The target was a helix-turn-helix transcriptional regulator from Bacillota, possibly a single domain of it.

Target sequence: MPKPRTQSGEKNLISQRLIELRKTHNMSQRDLAYKLQLAGYDMDKNVITRIETNKRYVTDLELKAIAEIFQVSYIFLIDGKDE

Starting minibinder sequence: DEDDVEAEAGMTDEEKVENIRQGIVGIEARLANLNALHASGADSSALAATVRQNLINDVEQDMASVRRNRDKSPLTAEYDSLMDQLEILLRKVQ

Folding the sequences together gives this model.
């Protein structure tokens, strides 16, 4: 059985907000991967690319790591809602 | 790599060349940070190895982009200059 997808066939809910957050912080995908490595998360540039292009599911550990880097809520990442 | 080829789809040669230039700037900055941490004694060997391996991977990715695009492009001199820079950078990150 395949894993769940959005109604539009996407593998994750956060791709657009990740792109927006990264660009708002003037970060390349390599910059984000570097910050994640320094924080102890094994998420390289290819992982970031696949998340942003909806080719990859996102684990709860990865969601937490991204939320910590950008200091945003989980509900913002998942739903696009503040706080 | 298939993801790298897909990421280049729709880019002009000028955009690809600039993307590689910016990649080199970023690799140099991260290498400088790694060298500074090493000189201060603040890095751990595990973190340093991970950062260094990702620097190597990024240099090799940019070299692969030059190899894919150089012969198909009118910007051959620009790609050759980038390859020269990348070869020097690869020796520095290893």
């Amino acid at each position: 059985m395949p894993k769940p997808r959005t109604q539009s066939g996407e593998k994750n809910l956060i791709s657009q907000r990740l792109i927006e957050l990264r660009k708002t912080h003037n970060m390349s995908q390599r910059d984000l991967a570097y910050k994640l490595q320094l924080a102890g998360y094994d998420m390289d540039k290819n992982v970031i690319t696949r998340i942003e292009t909806n080719k990859r599911y996102v684990t709860d550990l990865e969601l937490k790591a991204i939320a910590e880097i950008f200091q945003v809520s989980y509900i913002f990442l998942i739903d696009g809602k503040d706080e | 790599d298939e993801d790298d080829v897909e990421a280049e789809a729709g880019m002009t040669d000028e955009e690809k060349v600039e993307n590689i230039r910016q990649g080199i700037v970023g690799i140099e900055a991260r290498l400088a940070n790694l060298n500074a941490l090493h000189a201060s004694g603040a890095d751990s060997s595990a973190l340093a190895a991970t950062v260094r391996q990702n620097l190597i991977n990024d240099v090799e990715q940019d070299m692969a982009s030059v190899r894919r695009n150089r012969d198909k492009s009118p910007l051959t001199a620009e790609y050759d200059s980038l390859m020269d820079q990348l070869e020097i950078l690869l020796r520095k990150v290893q």

All structures and binding outcomes were predicted by modelling, and none was measured.

The first design, T50K, was predicted to bind more tightly than the starting binder. On binder helix 3, T50 had rested against target Q37, whereas K50 formed a salt bridge with target D42, and binder N54 lost its packing on Q37. These contacts alone did not establish the cause of the gain. This design became the baseline.

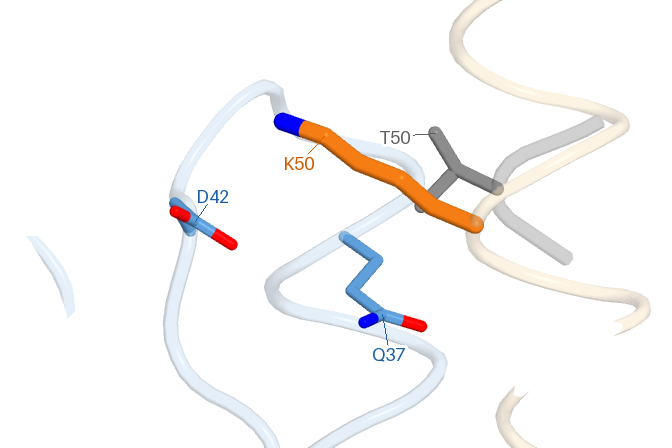
T50K beside target Q37 and D42, with the old side chain in gray, the new one in orange and target residues in blue. These views use one predicted model apiece and draw its polar contacts as dashes; a bond that most other predictions lack is treated as absent in the text.

With N33Y, on binder helix 2, the modelled interaction got far weaker. N33 had only grazed target Y34, and the tyrosine variant could not be placed reliably on the target. A ring this large may not have fitted beside Y34. The baseline kept N33.

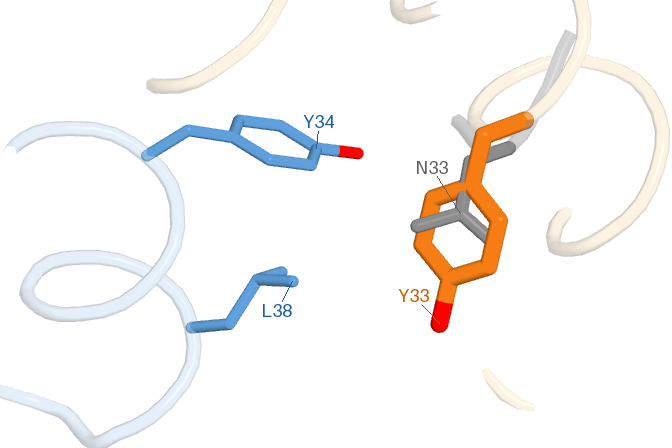
N33Y with target Y34 and L38.

R30T ranked worse and was not kept. Binder R30, on helix 2, had packed against target Y34 while lying near the like-charged target R30. Threonine removed that repulsion and contacted target Y34 and L38, and binder L55 and D58 gained contacts with Y34. However, binder D3 and E6 lost their salt bridges to the target's R50 and K55, which may have outweighed the gains.

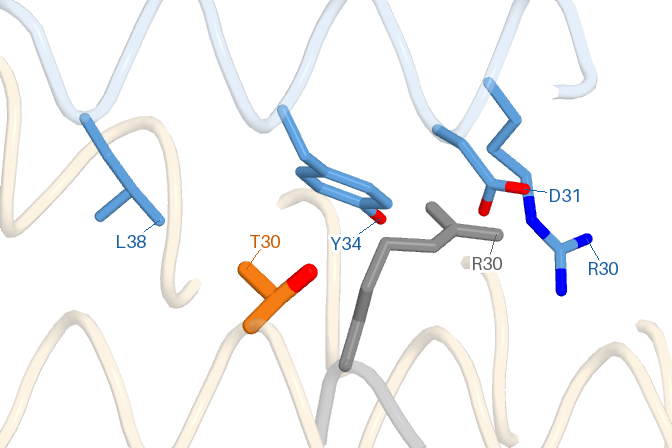
Binder R30T with target R30, D31, Y34 and L38.

D62E was predicted to be very harmful and was discarded. D62, on binder helix 3, had formed a salt bridge with target R30, and the variant had no reliable binding pose. Glutamate keeps the charge but adds a methylene group, suggesting that the exact placement of the carboxylate mattered.

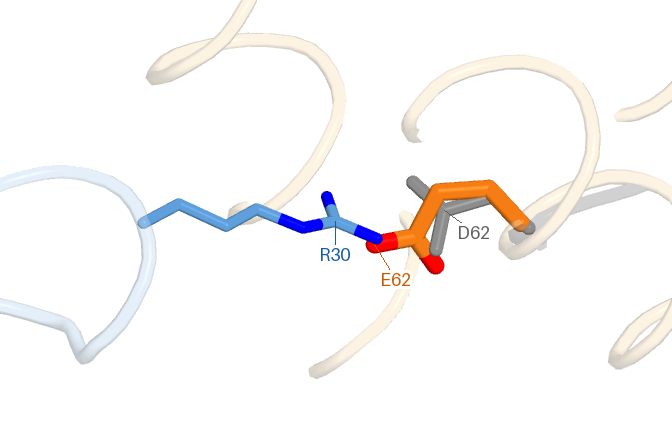
D62E laid onto the baseline pose, with target R30.

K50D ranked about level with the baseline, which retained K50. The salt bridge to target D42 gave way to a backbone hydrogen bond with target Q37, and binder V51 gained packing on Q37. Position 50 therefore appeared not to need a positive charge, perhaps because the new contacts compensated.

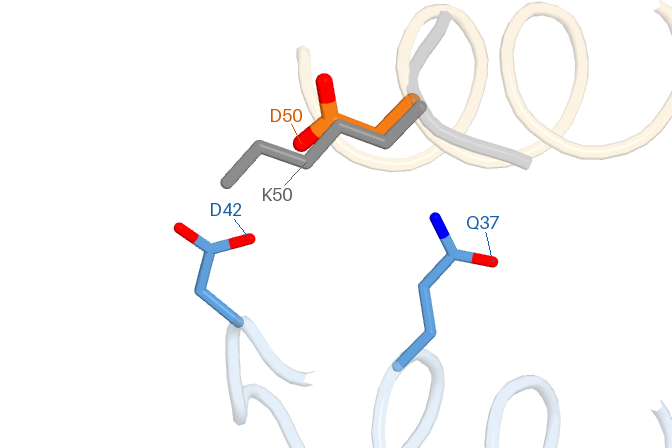
K50D with target Q37 and D42.

At the same position, K50H was predicted to bind far more weakly and was dropped. Where lysine had paired with target D42, histidine yielded no dependable complex. Loss of charge was an unlikely explanation, given the aspartate result, and the rigid ring may instead have fitted poorly.

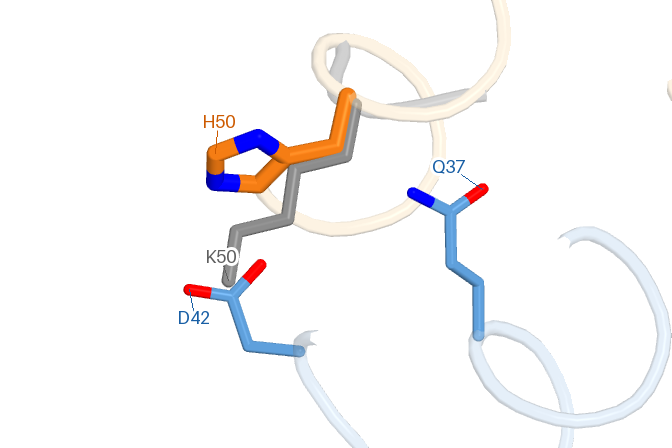
K50H superimposed on the baseline pose, with target Q37 and D42.

The helix 2 replacement I27D was expected to hurt greatly, so I27 stayed. The isoleucine had made only marginal contact with target R30, too little to explain why the variant lacked a credible pose. A charge in place of a hydrophobic side chain may have disturbed the binder's own packing.

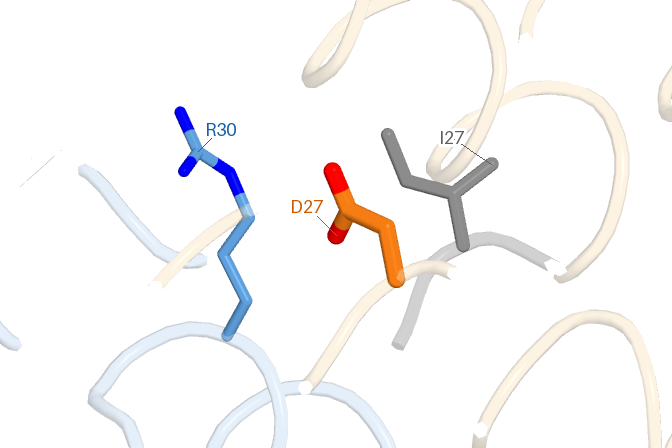
I27D with target R30.

D58S also ranked far worse and was set aside. From binder helix 3, D58 had engaged target R30 through a salt bridge, packing and a backbone hydrogen bond. With serine, the binder's placement became uncertain, probably because a short neutral side chain could not replace the carboxylate against the arginine.

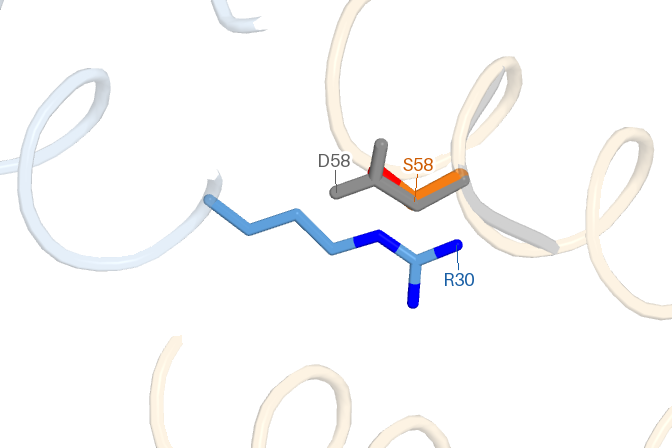
D58S laid onto the baseline pose, with target R30.

The modelled interaction got weaker with D3N, on binder helix 1. D3 had formed salt bridges with target R50 and K55, whereas N3 only packed against target T49. Because the two side chains are similar in size, the loss pointed to the value of a negative charge near this basic patch. D3 was retained.

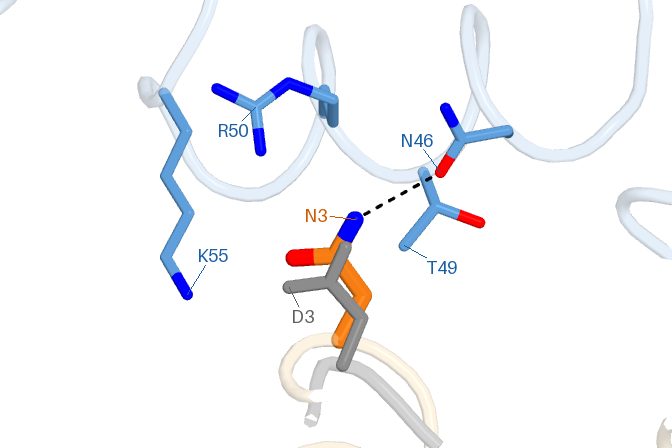
D3N with target N46, T49, R50 and K55.

N33H was predicted to bind far more tightly. In place of the asparagine's glancing contact, H33 both packed against target Y34 and hydrogen-bonded to it. Binder R30 and L34 gained backbone hydrogen bonds with Y34, and binder R30 added a salt bridge to target D31. The compact, polar imidazole seemed to seat helix 2 in a way that the larger tyrosine could not. N33H joined T50K in the baseline.

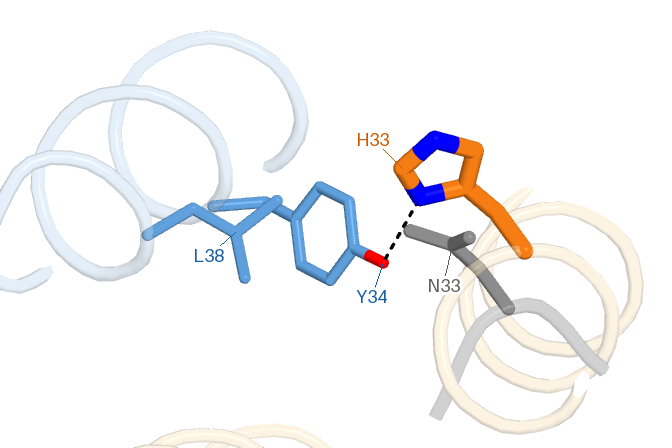
N33H with target Y34 and L38.

A49R was predicted to be harmless but no help, and was not adopted. Neither residue at this helix 3 position made a lasting contact with the target. Elsewhere, binder V51 gained packing on target L38, while binder N54 lost packing on target Q37.

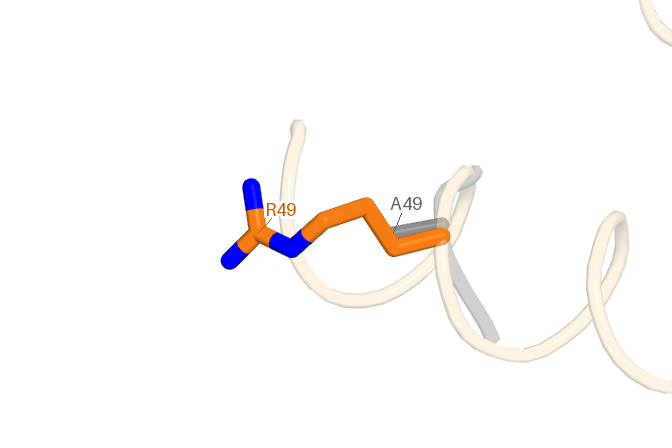
A49R, with no target residue near enough to be drawn.

The charge reversal R30E ranked far worse and was rejected. Binder R30 had packed against target R30 and Y34, with a salt bridge to D31 and a backbone hydrogen bond to Y34. The variant took a different pose, in which E30 paired with target R5. Repulsion from target D31 may have disfavored the original arrangement.

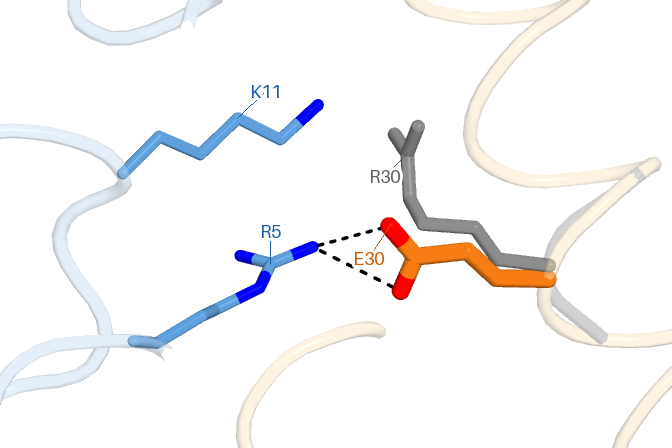
Binder R30E with target R5 and K11, the old binder laid onto the new pose.

N19S left the modelled interaction essentially unchanged. This helix 2 position had no persistent target contact as either asparagine or serine, and the baseline kept N19.

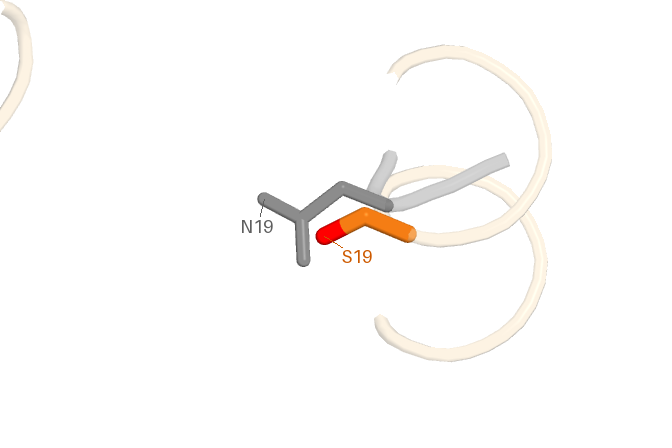
N19S, with no target residue within drawing range.

D43I, in a binder loop, was expected to help and was carried into the baseline. D43 had made no stable target contact, while I43 brushed target L38. The salt bridge between binder K50 and target D42 was lost. A nonpolar side chain may have suited the surroundings of L38 better than a carboxylate, although so light a contact did not fully explain the gain.

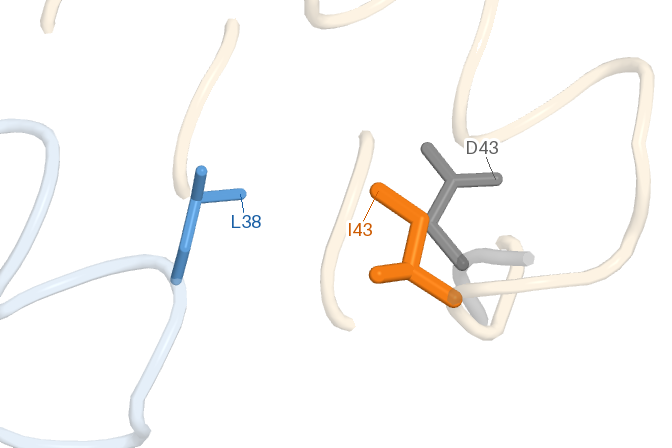
D43I with target L38.

R30G was predicted to bind far more weakly and was not kept. Glycine preserved the backbone hydrogen bond with target Y34 but gave up the arginine's packing on target R30 and Y34 and its salt bridge to D31. Much of this position's contribution therefore seemed to come from its side chain, though glycine may also have destabilized the helix.

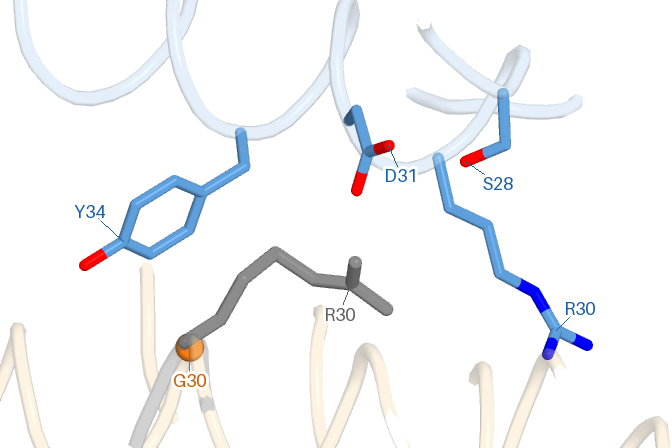
Binder R30G with target S28, R30, D31 and Y34.

On binder helix 3, Q61D was expected neither to help nor to hurt. The glutamine's hydrogen bond to target R30 dwindled to a faint contact with the shorter aspartate, while binder D4 gained a salt bridge to target K45. The two changes may have offset each other, and Q61 remained.

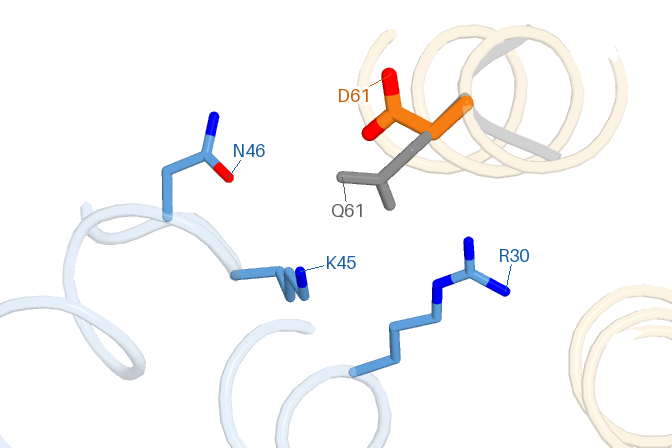
Q61D with target R30, K45 and N46.

D1S ranked about the same as the baseline and was not taken forward. At the binder's N-terminus, D1 had scarcely reached target N46, and S1 made no consistent contact, so there was apparently little to lose.

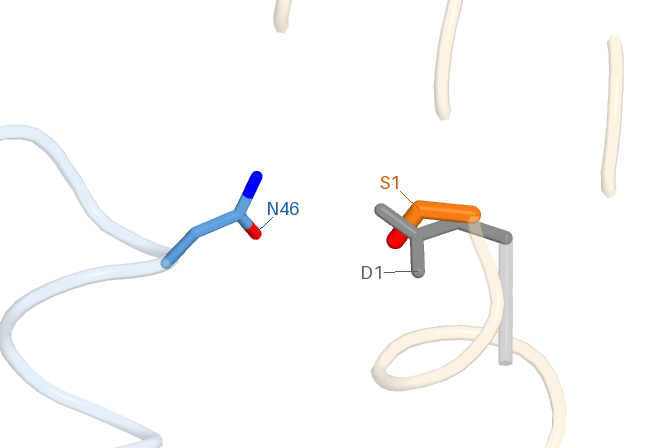
D1S with target N46.

D84S, on binder helix 4, was likewise predicted to be harmless. Neither side chain engaged the target steadily, and a new hydrogen bond between binder Q61 and target N46 brought no evident benefit. The baseline was unchanged.

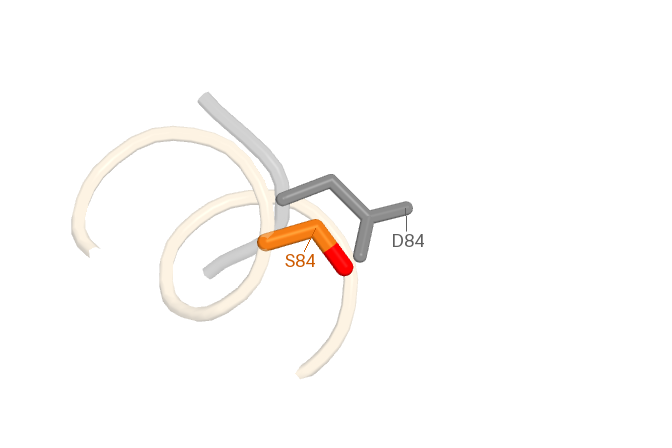
D84S, with no target residue close enough to show.

R30D made the modelled interaction weaker and was not adopted. Aspartate kept the packing and backbone hydrogen bond with target Y34, but it lost the packing on target R30 and faced target D31 with a like charge instead of a salt bridge. Retained packing on Y34 may explain why aspartate, like threonine on an earlier baseline, cost less than glycine or glutamate.

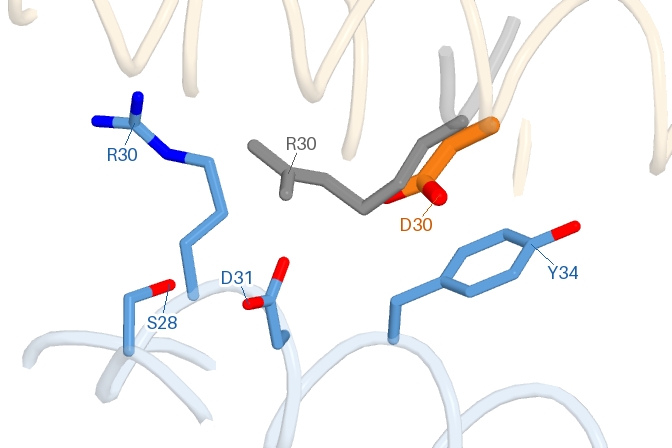
Binder R30D with target S28, R30, D31 and Y34.

The best design overall combined T50K, N33H and D43I. It ranked far better than the starting binder, and its interface was predicted with confidence.

Final sequence: DEDDVEAEAGMTDEEKVENIRQGIVGIEARLAHLNALHASGAISSALAAKVRQNLINDVEQDMASVRRNRDKSPLTAEYDSLMDQLEILLRKVQ

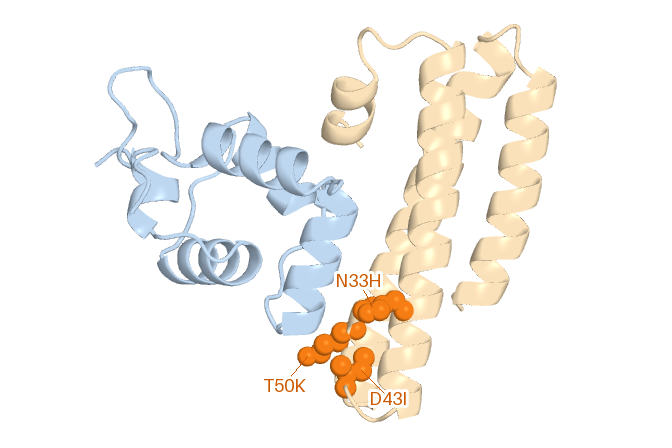
The final complex, with the target in pale blue, the binder in pale orange and the side chains that differ from the start as orange spheres.

The predictions favored a binder whose helices 2 and 3 covered target R30, D31, Y34, Q37 and L38. Around target Y34, they preferred histidine at binder position 33, for packing and hydrogen bonding, and arginine at position 30, which also paired with target D31. The nonpolar binder residues L34, L37, L47 and V51 covered the Y34 and L38 patch, and N54 lay against Q37, although none of these was varied. Target R30 was best met by aspartates at binder positions 58 and 62. Acidic residues on helix 1 suited the target's basic patch: aspartate was preferred to asparagine at position 3, and E6 paired with target K55 in the final model. Position 50 accepted lysine or aspartate, and isoleucine outranked aspartate at position 43.

The predictions disfavored lengthening binder D62, removing the charge of D58, putting aspartate at position 27, or replacing binder R30 with a small or acidic residue. Tyrosine at position 33 and histidine at position 50 also ranked poorly, whereas the replacements tried at positions 1, 19, 49, 61 and 84 made little difference.